Designing a minibinder against a Budviciaceae phage tail protein

The target was a phage tail protein from Budviciaceae, possibly a single domain of it: MPLQPHKSNEIRFSMKSLKEQLLTPTKSAVKKNILGADVFIRRLTAQELLDYDEQAERIRESGTAQQQSVHSVEFILNALVDADGNALPVGDLPSAMELLAVHDNPALVDALVEVQKHSVIKIEEAEKNS

The starting binder had this sequence: MSEEKRRLLDRLNGEIQAAFGAFLRVLRPLLEHIAAAKAAGRSGEEPDVRREDDRLRRALRRKLREWLEAVERRRAAR

Folding the sequences together gives this model.
């Protein structure tokens, strides 16, 4: 079978397709101290925020206080990433119940507010308001 | 920490979370409006589409400001 000559090095240097570029957004990770640990947090997507609100409403209507606390702490955990903005291995994070067992409520609220800030305001605006 | 200060911080925490929920409840209809206009093939520049978008974005900014003010009240009291 004859080999076709091809545009040699230009083909090798081709960028990702436009579709791939649009479906691969730049990951963002901001370093914060959360619950006494230096971690990286991401912004939750609009869909994730809407899903959070819907579940919070269901829990408010028919759930327990523990379920409300667990759901709030899971919001914090869902935002944690590695330095490159990639998901952390499953075993690298504590459960929400483990965090509730060792941190007081003011500390958990401080952490929750930091994640909320990052998800809904620009980084430079959060830095100005700190 | 005094019991009085602890009760204040608990109240302020409640206000922060309520304000965050109120912000998210305006975000939902804004996203639904955007999706509905797209599904109907309507331009965002059509006067009624733009008017509704402007109304929702103003409401969203107002809720964001209220949430930030609640956050600041807790920070100042802590």
């Amino acid at each position: 079978m004859p080999l076709q000559p091809h545009k040699s090095n230009e083909i090798r240097f081709s960028m990702k397709s436009l579709k791939e570029q649009l479906l691969t957004p730049t990951k963002s990770a901001v370093k914060k101290n959360i619950l006494g640990a230096d971690v990286f947090i991401r912004r939750l997507t609009a869909q994730e925020l809407l899903d959070y609100d819907e579940q919070a409403e269901r829990i408010r209507e028919s759930g327990t206080a523990q379920q409300q606390s667990v759901h709030s702490v899971e919001f914090i955990l869902n935002a944690l990433v590695d330095a490159d903005g990639n998901a952390l291995p499953v075993g690298d994070l504590p459960s929400a119940m483990e965090l509730l067992a060792v941190h007081d409520n003011p500390a958990l609220v401080d952490a929750l507010v930091e994640v909320q800030k990052h998800s809904v305001i620009k980084i430079e605006e959060a830095e100005k308001n700190s | 920490m005094s019991e009085e200060k602890r009760r204040l911080l608990d109240r302020l925490n409640g206000e922060i979370q309520a304000a965050f929920g109120a912000f998210l409840r305006v975000l939902r209809p804004l996203l639904e409006h955007i999706a509905a206009a797209k599904a109907a093939g309507r331009s965002g520049e059509e006067p009624d589409v733009r008017r509704e978008d402007d109304r929702l974005r103003r409401a969203l900014r107002r809720k964001l400001r209220e949430w930030l003010e609640a956050v600041e009240r807790r920070r100042a009291a802590r």

All structures and binding effects described here were computed, and none was measured.

The first variant combined R25S and R78H. Arg25, on the binder's first helix, had formed a salt bridge with target Asp53, and the terminal Arg78 had formed one with target Asp110. The pair gave a predicted loss, so the starting design remained the baseline, the best design so far and the parent of the next variant. Both bridges disappeared, which probably explained the loss, although their shares could not be separated.

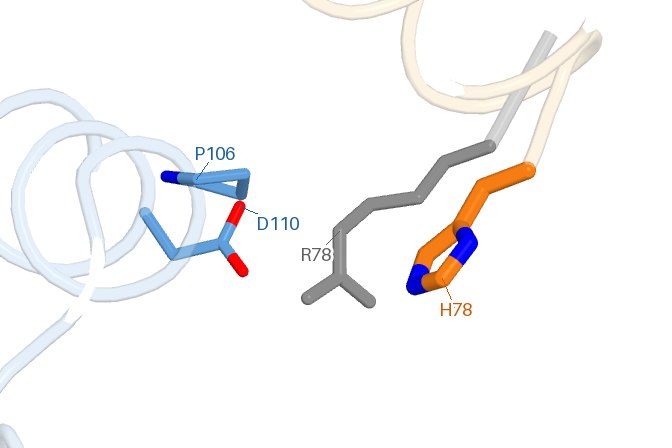
R78H beside target Pro106 and Asp110, with the old side chain gray, the new one orange and target residues blue. These views use one predicted model apiece and draw its polar contacts as dashes; the text goes by what most predictions agree on, which may be fewer bonds.

Q17F replaced a first-helix glutamine that hydrogen-bonded to target Gln116. It was predicted to diminish binding sharply. No reliable pose emerged, perhaps because phenylalanine added bulk and could not supply the hydrogen bond.

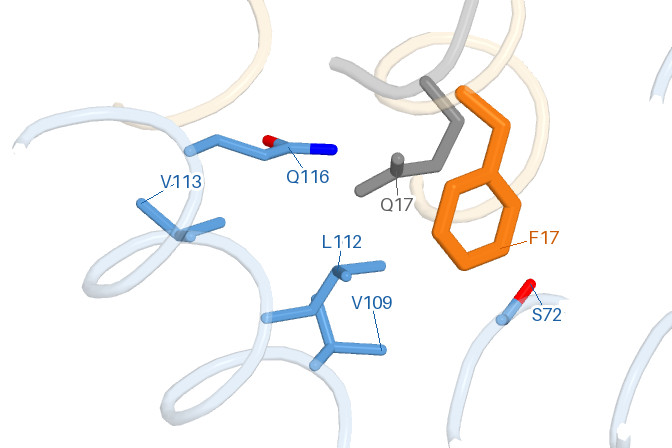
Q17F with target Leu112, Val113 and Gln116.

F20Y and L27Y came together on the first helix. Phe20 had rested against target Phe75, Gln116 and Val120, while Leu27 had no consistent partner. This variant came out ahead in the prediction and became the baseline. Tyr20 met target Tyr52, Gln116 and Val120, and Tyr27 reached target Ala46. Broader aromatic packing may have helped, but neither substitution could be credited alone.

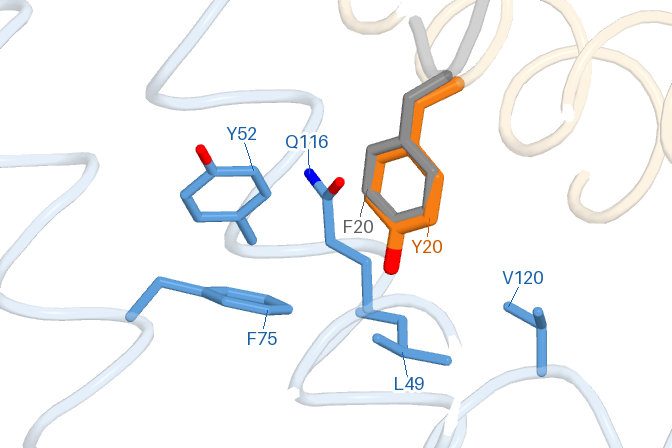
F20Y among target Tyr52, Phe75, Gln116 and Val120.

On the second helix, R61K altered an arginine that formed a salt bridge with target Glu127. Predicted binding was essentially unchanged, and Arg61 was kept. Lysine made no lasting contact, suggesting that this bridge contributed little.

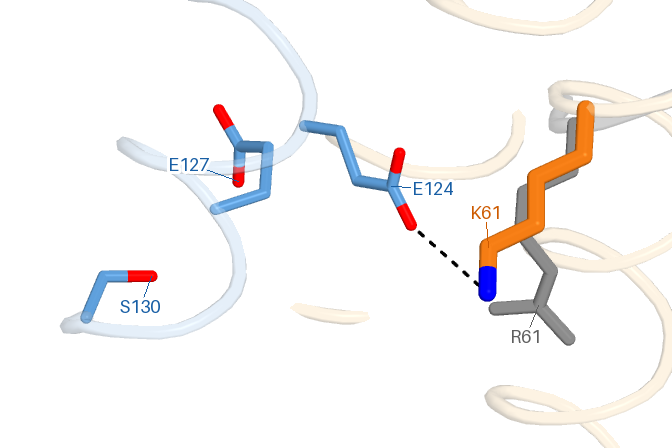
R61K near target Glu124, Glu127 and Ser130.

R74Q, late in the second helix, replaced an arginine that hydrogen-bonded to the target's Pro106 backbone, lay against its Val109 and paired with its Asp110. The predicted loss was large. Gln74 only grazed target Asn105 and Val109, and binder Arg78 lost its packing against Asp110. A shorter, neutral side chain apparently could not anchor this end.

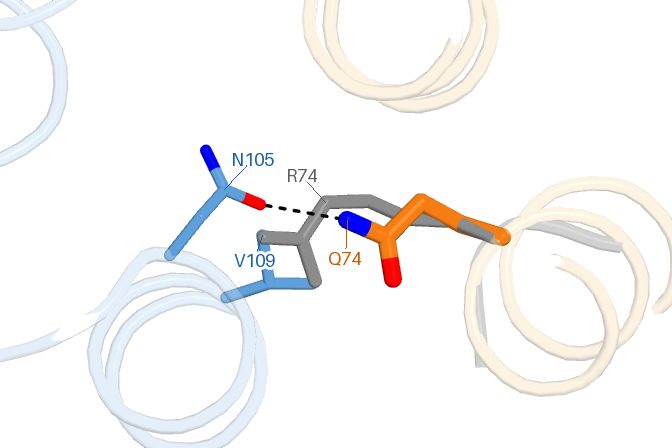
R74Q with target Asn105 and Val109, the old binder superimposed on the new pose.

Q17A shortened the binder side chain that hydrogen-bonded to target Gln116. The variant fell far behind in the prediction and could not be placed with confidence. Since both small and large nonpolar replacements had fared badly, glutamine's polar amide seemed the important feature.

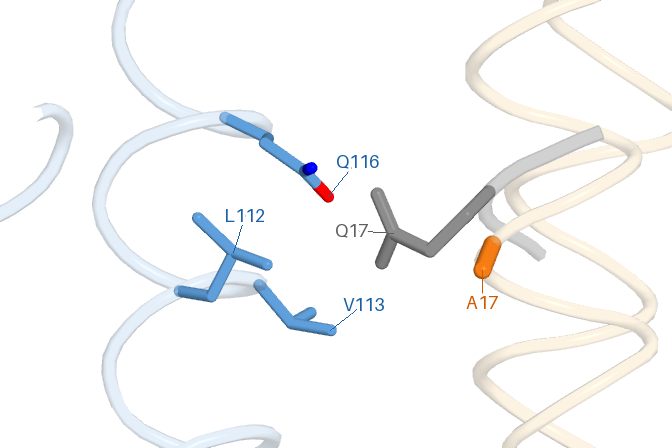
Q17A beside target Leu112, Val113 and Gln116.

L24V trimmed a first-helix leucine lying against target Leu49 and Asp53. It was expected to hurt considerably. Val24 touched target Leu49 and Leu50 but no longer Asp53, and binder Arg78 lost its packing against target Asp110. Valine's shorter reach and lower helix propensity were plausible causes.

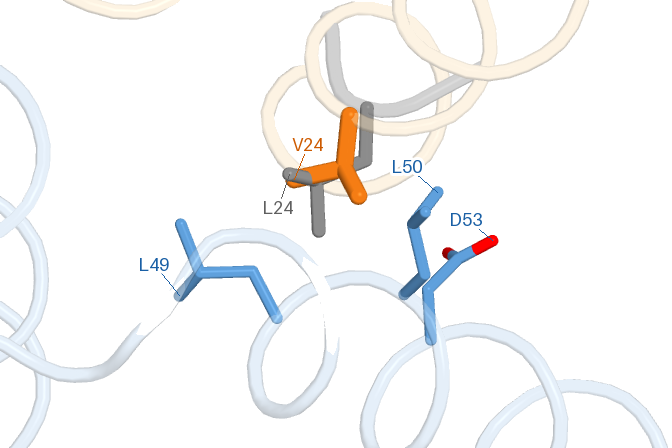
L24V with target Leu49, Leu50 and Asp53.

N13W put tryptophan on the first helix where asparagine had touched target Val109. A steep predicted loss followed. With no dependable pose to inspect, a poor fit for the large indole ring could only be suspected.

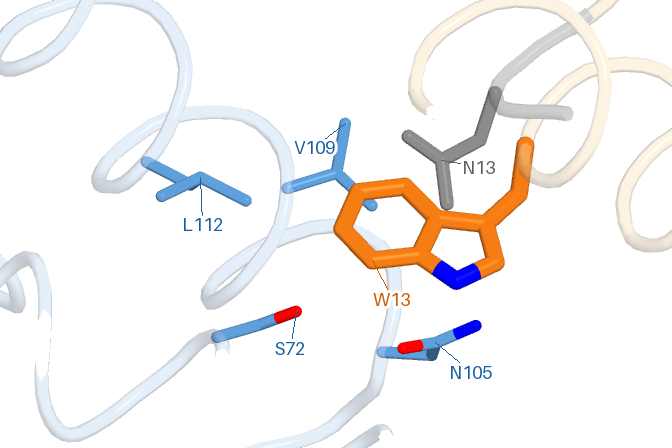
N13W near target Ser72, Asn105, Val109 and Leu112.

R25Y and R28K changed two first-helix arginines. In the baseline model, Arg25 bridged to target Asp53 and Glu57, and Arg28 leaned on target Leu50. Together the substitutions were predicted to diminish binding greatly, and the binder's placement became uncertain. Removing a positive charge beside the acidic patch may have contributed, though lysine's part was unknown.

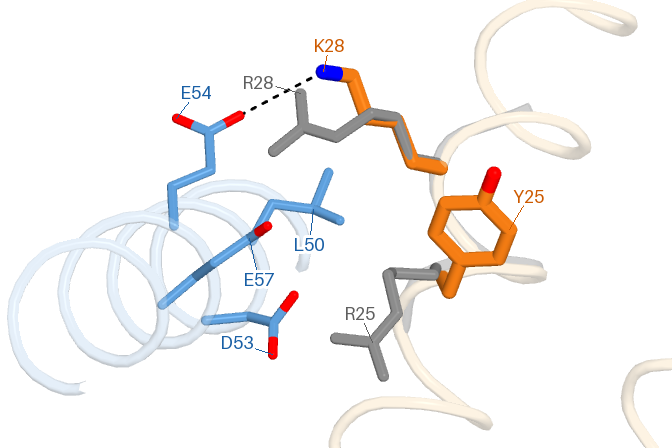
R25Y and R28K with target Leu50, Asp53, Glu54 and Glu57.

The next variant joined N13Y and L24Y, at positions that had touched target Val109 and target Leu49 and Asp53, respectively. It came out about level in the prediction and was not adopted. The binder shifted, bringing Tyr13 against target Ser69, Ser72, Asn105 and Val109, with hydrogen bonds to Ser72 and Asn105, and Tyr24 against target Leu49 and Leu50. Binder Arg7 and Asp10 also gained contacts, but Tyr27 and Arg28 lost packing and Arg74 lost its hydrogen bond to target Pro106. The gains and losses appeared to cancel.

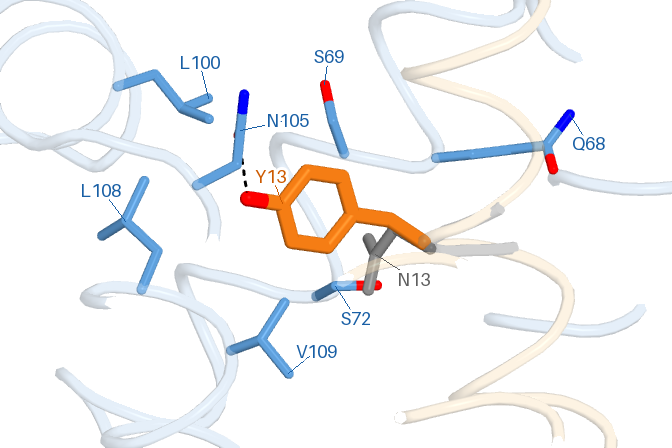
N13Y with target Ser69, Ser72, Asn105 and Val109, the old binder superimposed on the new pose.

L31F enlarged a first-helix residue touching target Leu50. The substitution was expected to hurt. Phe31 reached both Ala46 and Leu50 of the target, and binder Tyr27 also met Leu50, while binder Arg78 left target Pro106. These contacts did not readily explain the loss.

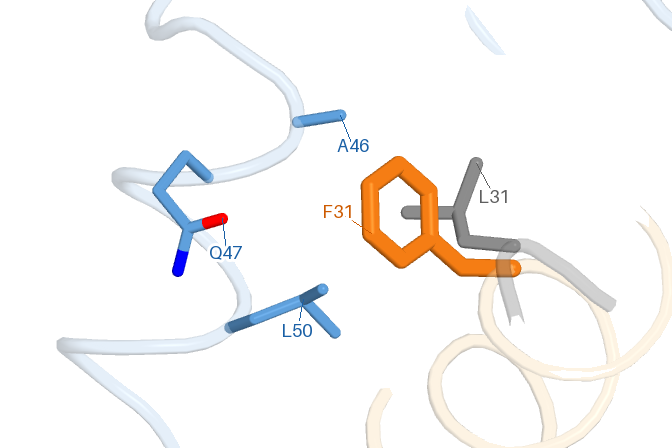
L31F beside target Ala46, Gln47 and Leu50.

L68R replaced a second-helix leucine that only brushed target Glu124. It was predicted to boost binding strongly and entered the baseline. Arg68 formed a salt bridge with Glu124, suggesting that a long, positive side chain suited this acidic spot. Elsewhere, binder Tyr20 and Trp67 gained hydrogen bonds to target Ser119 and Gln116, respectively, and binder Leu60 met target Glu127.

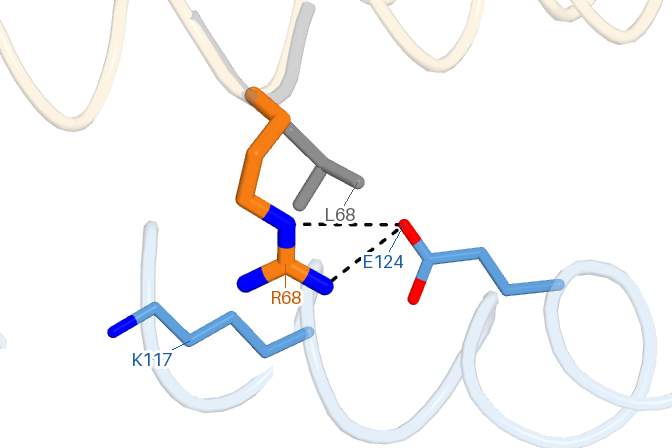
L68R with target Lys117 and Glu124.

M1E was paired with Y20M. The binder's Met1 had skimmed target Pro106, whereas Tyr20 had contacted target Phe75 and Gln116 and hydrogen-bonded to Ser119. The pair came out far behind in the prediction. Glu1 found no regular partner, Met20 retained only Gln116, and binder Ile16, Leu60 and Trp67 each lost packing. Removal of the ring seemed the likelier cause, though it was not tested alone.

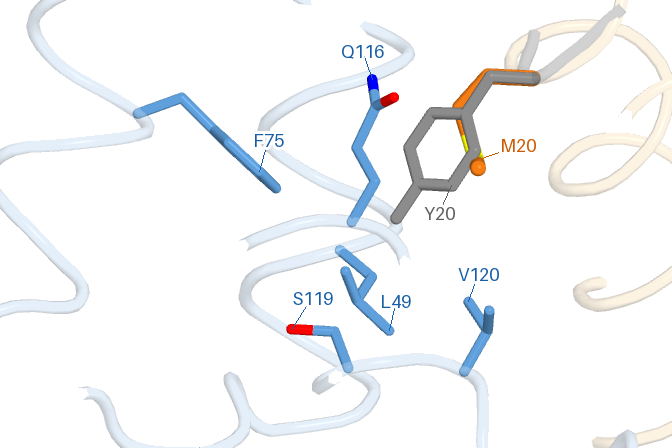
Y20M among target Phe75, Gln116, Ser119 and Val120.

Y20F and R68G changed the binder's partners for target Ser119 and Glu124, respectively. The result was a predicted loss. Phe20 packed against target Phe75, Gln116 and Val120 without the hydrogen bond, and Gly68 offered no salt bridge. Either missing interaction, or glycine's tendency to loosen helices, could have been responsible.

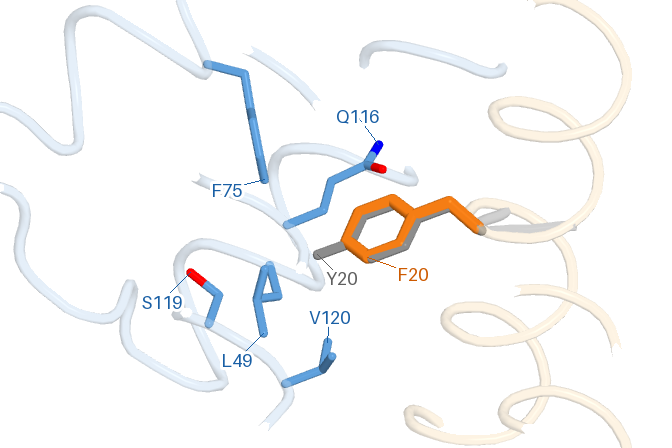
Y20F with target Phe75, Gln116, Ser119 and Val120.

G21M added a side chain where the first helix made glancing contact with target Asp53. It was expected to hurt badly. Met21 reached target Tyr52 and Ala56, but binder Tyr27 lost target Ala46. The added bulk may have kept the helix from seating closely.

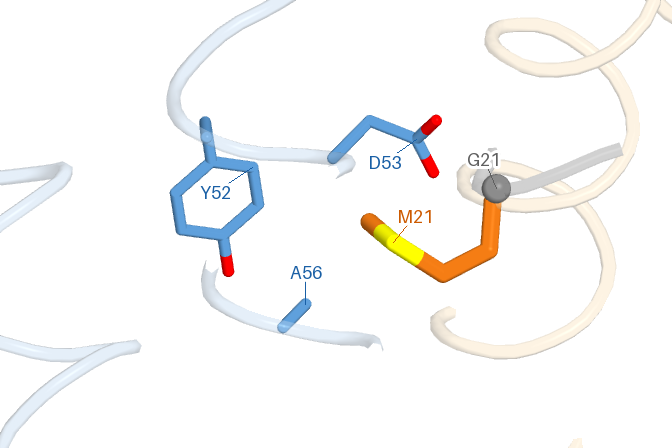
G21M near target Tyr52, Asp53 and Ala56.

W67F replaced a second-helix tryptophan that lay across target Gln116, Lys117 and Val120 and hydrogen-bonded to Gln116. It brought a predicted gain and was carried forward. Phe67 kept the packing without the hydrogen bond, and binder Tyr20 regained target Tyr52. The smaller ring perhaps let the surfaces fit more snugly.

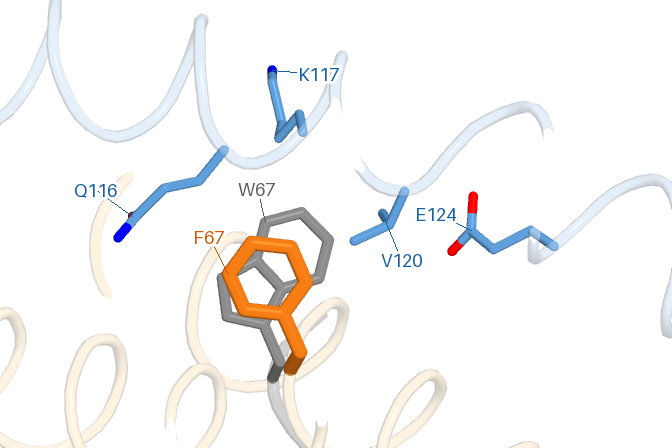
W67F with target Gln116, Lys117 and Val120.

R74Y exchanged the binder arginine that engaged target Pro106, Val109 and Asp110. This variant came out behind in the prediction. Tyr74 kept only Val109, and binder Arg75 approached the like-charged target Lys117. These changes apparently outweighed a bridge gained between binder Arg25 and target Glu57.

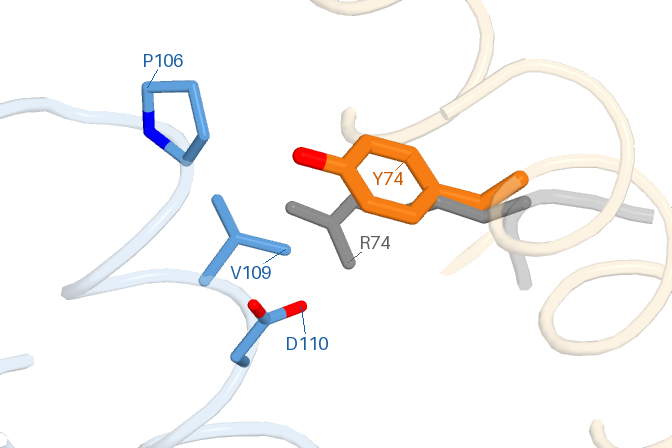
R74Y beside target Pro106, Val109 and Asp110.

R28M and R57F altered one arginine on each helix. Arg28 had packed against target Leu50, hydrogen-bonded to its backbone and bridged to target Glu54, while Arg57 had paired with target Glu127. Predicted binding diminished steeply, and no trustworthy pose remained. Lost charge pairing was a reasonable explanation, though neither position was isolated.

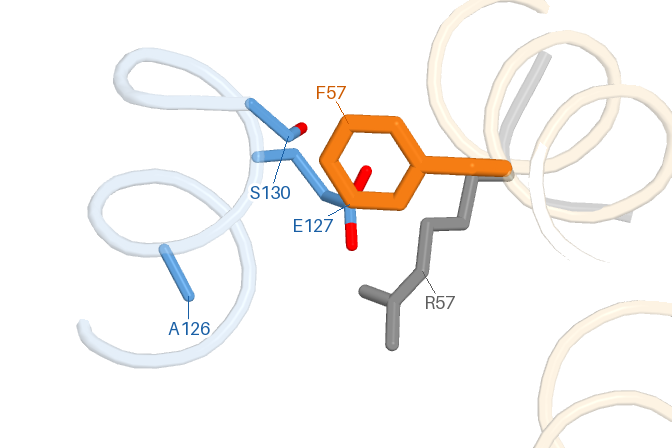
R57F with target Ala126, Glu127 and Ser130, the variant superimposed on the baseline pose.

The best design overall carried F20Y, L27Y, W67F and L68R, and came out far ahead of the start in the prediction, with a confidently modelled interface: MSEEKRRLLDRLNGEIQAAYGAFLRVYRPLLEHIAAAKAAGRSGEEPDVRREDDRLRRALRRKLREFREAVERRRAAR

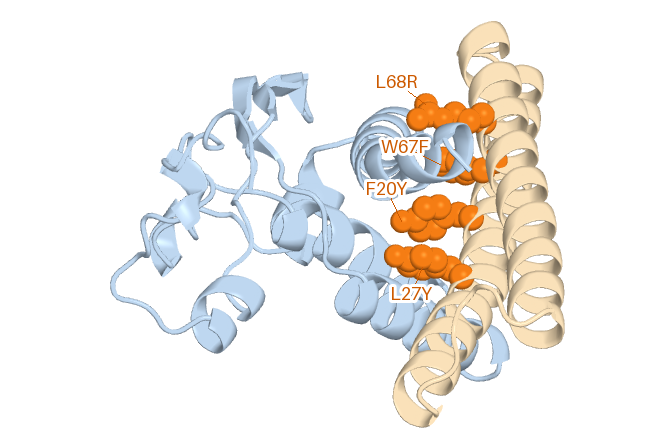
The final complex, with the target pale blue, the binder pale orange and side chains differing from the start as orange spheres.

The predictions favored a binder with a closely fitted nonpolar center and arginines facing the surrounding acidic residues. The center called for an aromatic ring at binder position 20, where tyrosine packed against target Tyr52, Phe75 and Gln116 and hydrogen-bonded to Ser119. Phenylalanine was preferred to tryptophan at 67, over target Val120, and leucine to valine at 24, beside target Leu49. Binder Gln17 supplied a polar partner for target Gln116, while Tyr27, introduced only alongside Tyr20, extended the packing to target Ala46 and Ile123.

Around that center, the clearest preferences were for binder Arg68 opposite target Glu124 and binder Arg74 opposite target Asp110. Support for the arginines at 25, 28, 57 and 78 came only from paired substitutions, and position 61 tolerated lysine. The predictions argued against nonpolar replacements at 17, neutral ones at 74, tryptophan at 13, methionine at 21 and phenylalanine at 31. They favored matching the target's shape and charge over simply adding contacts.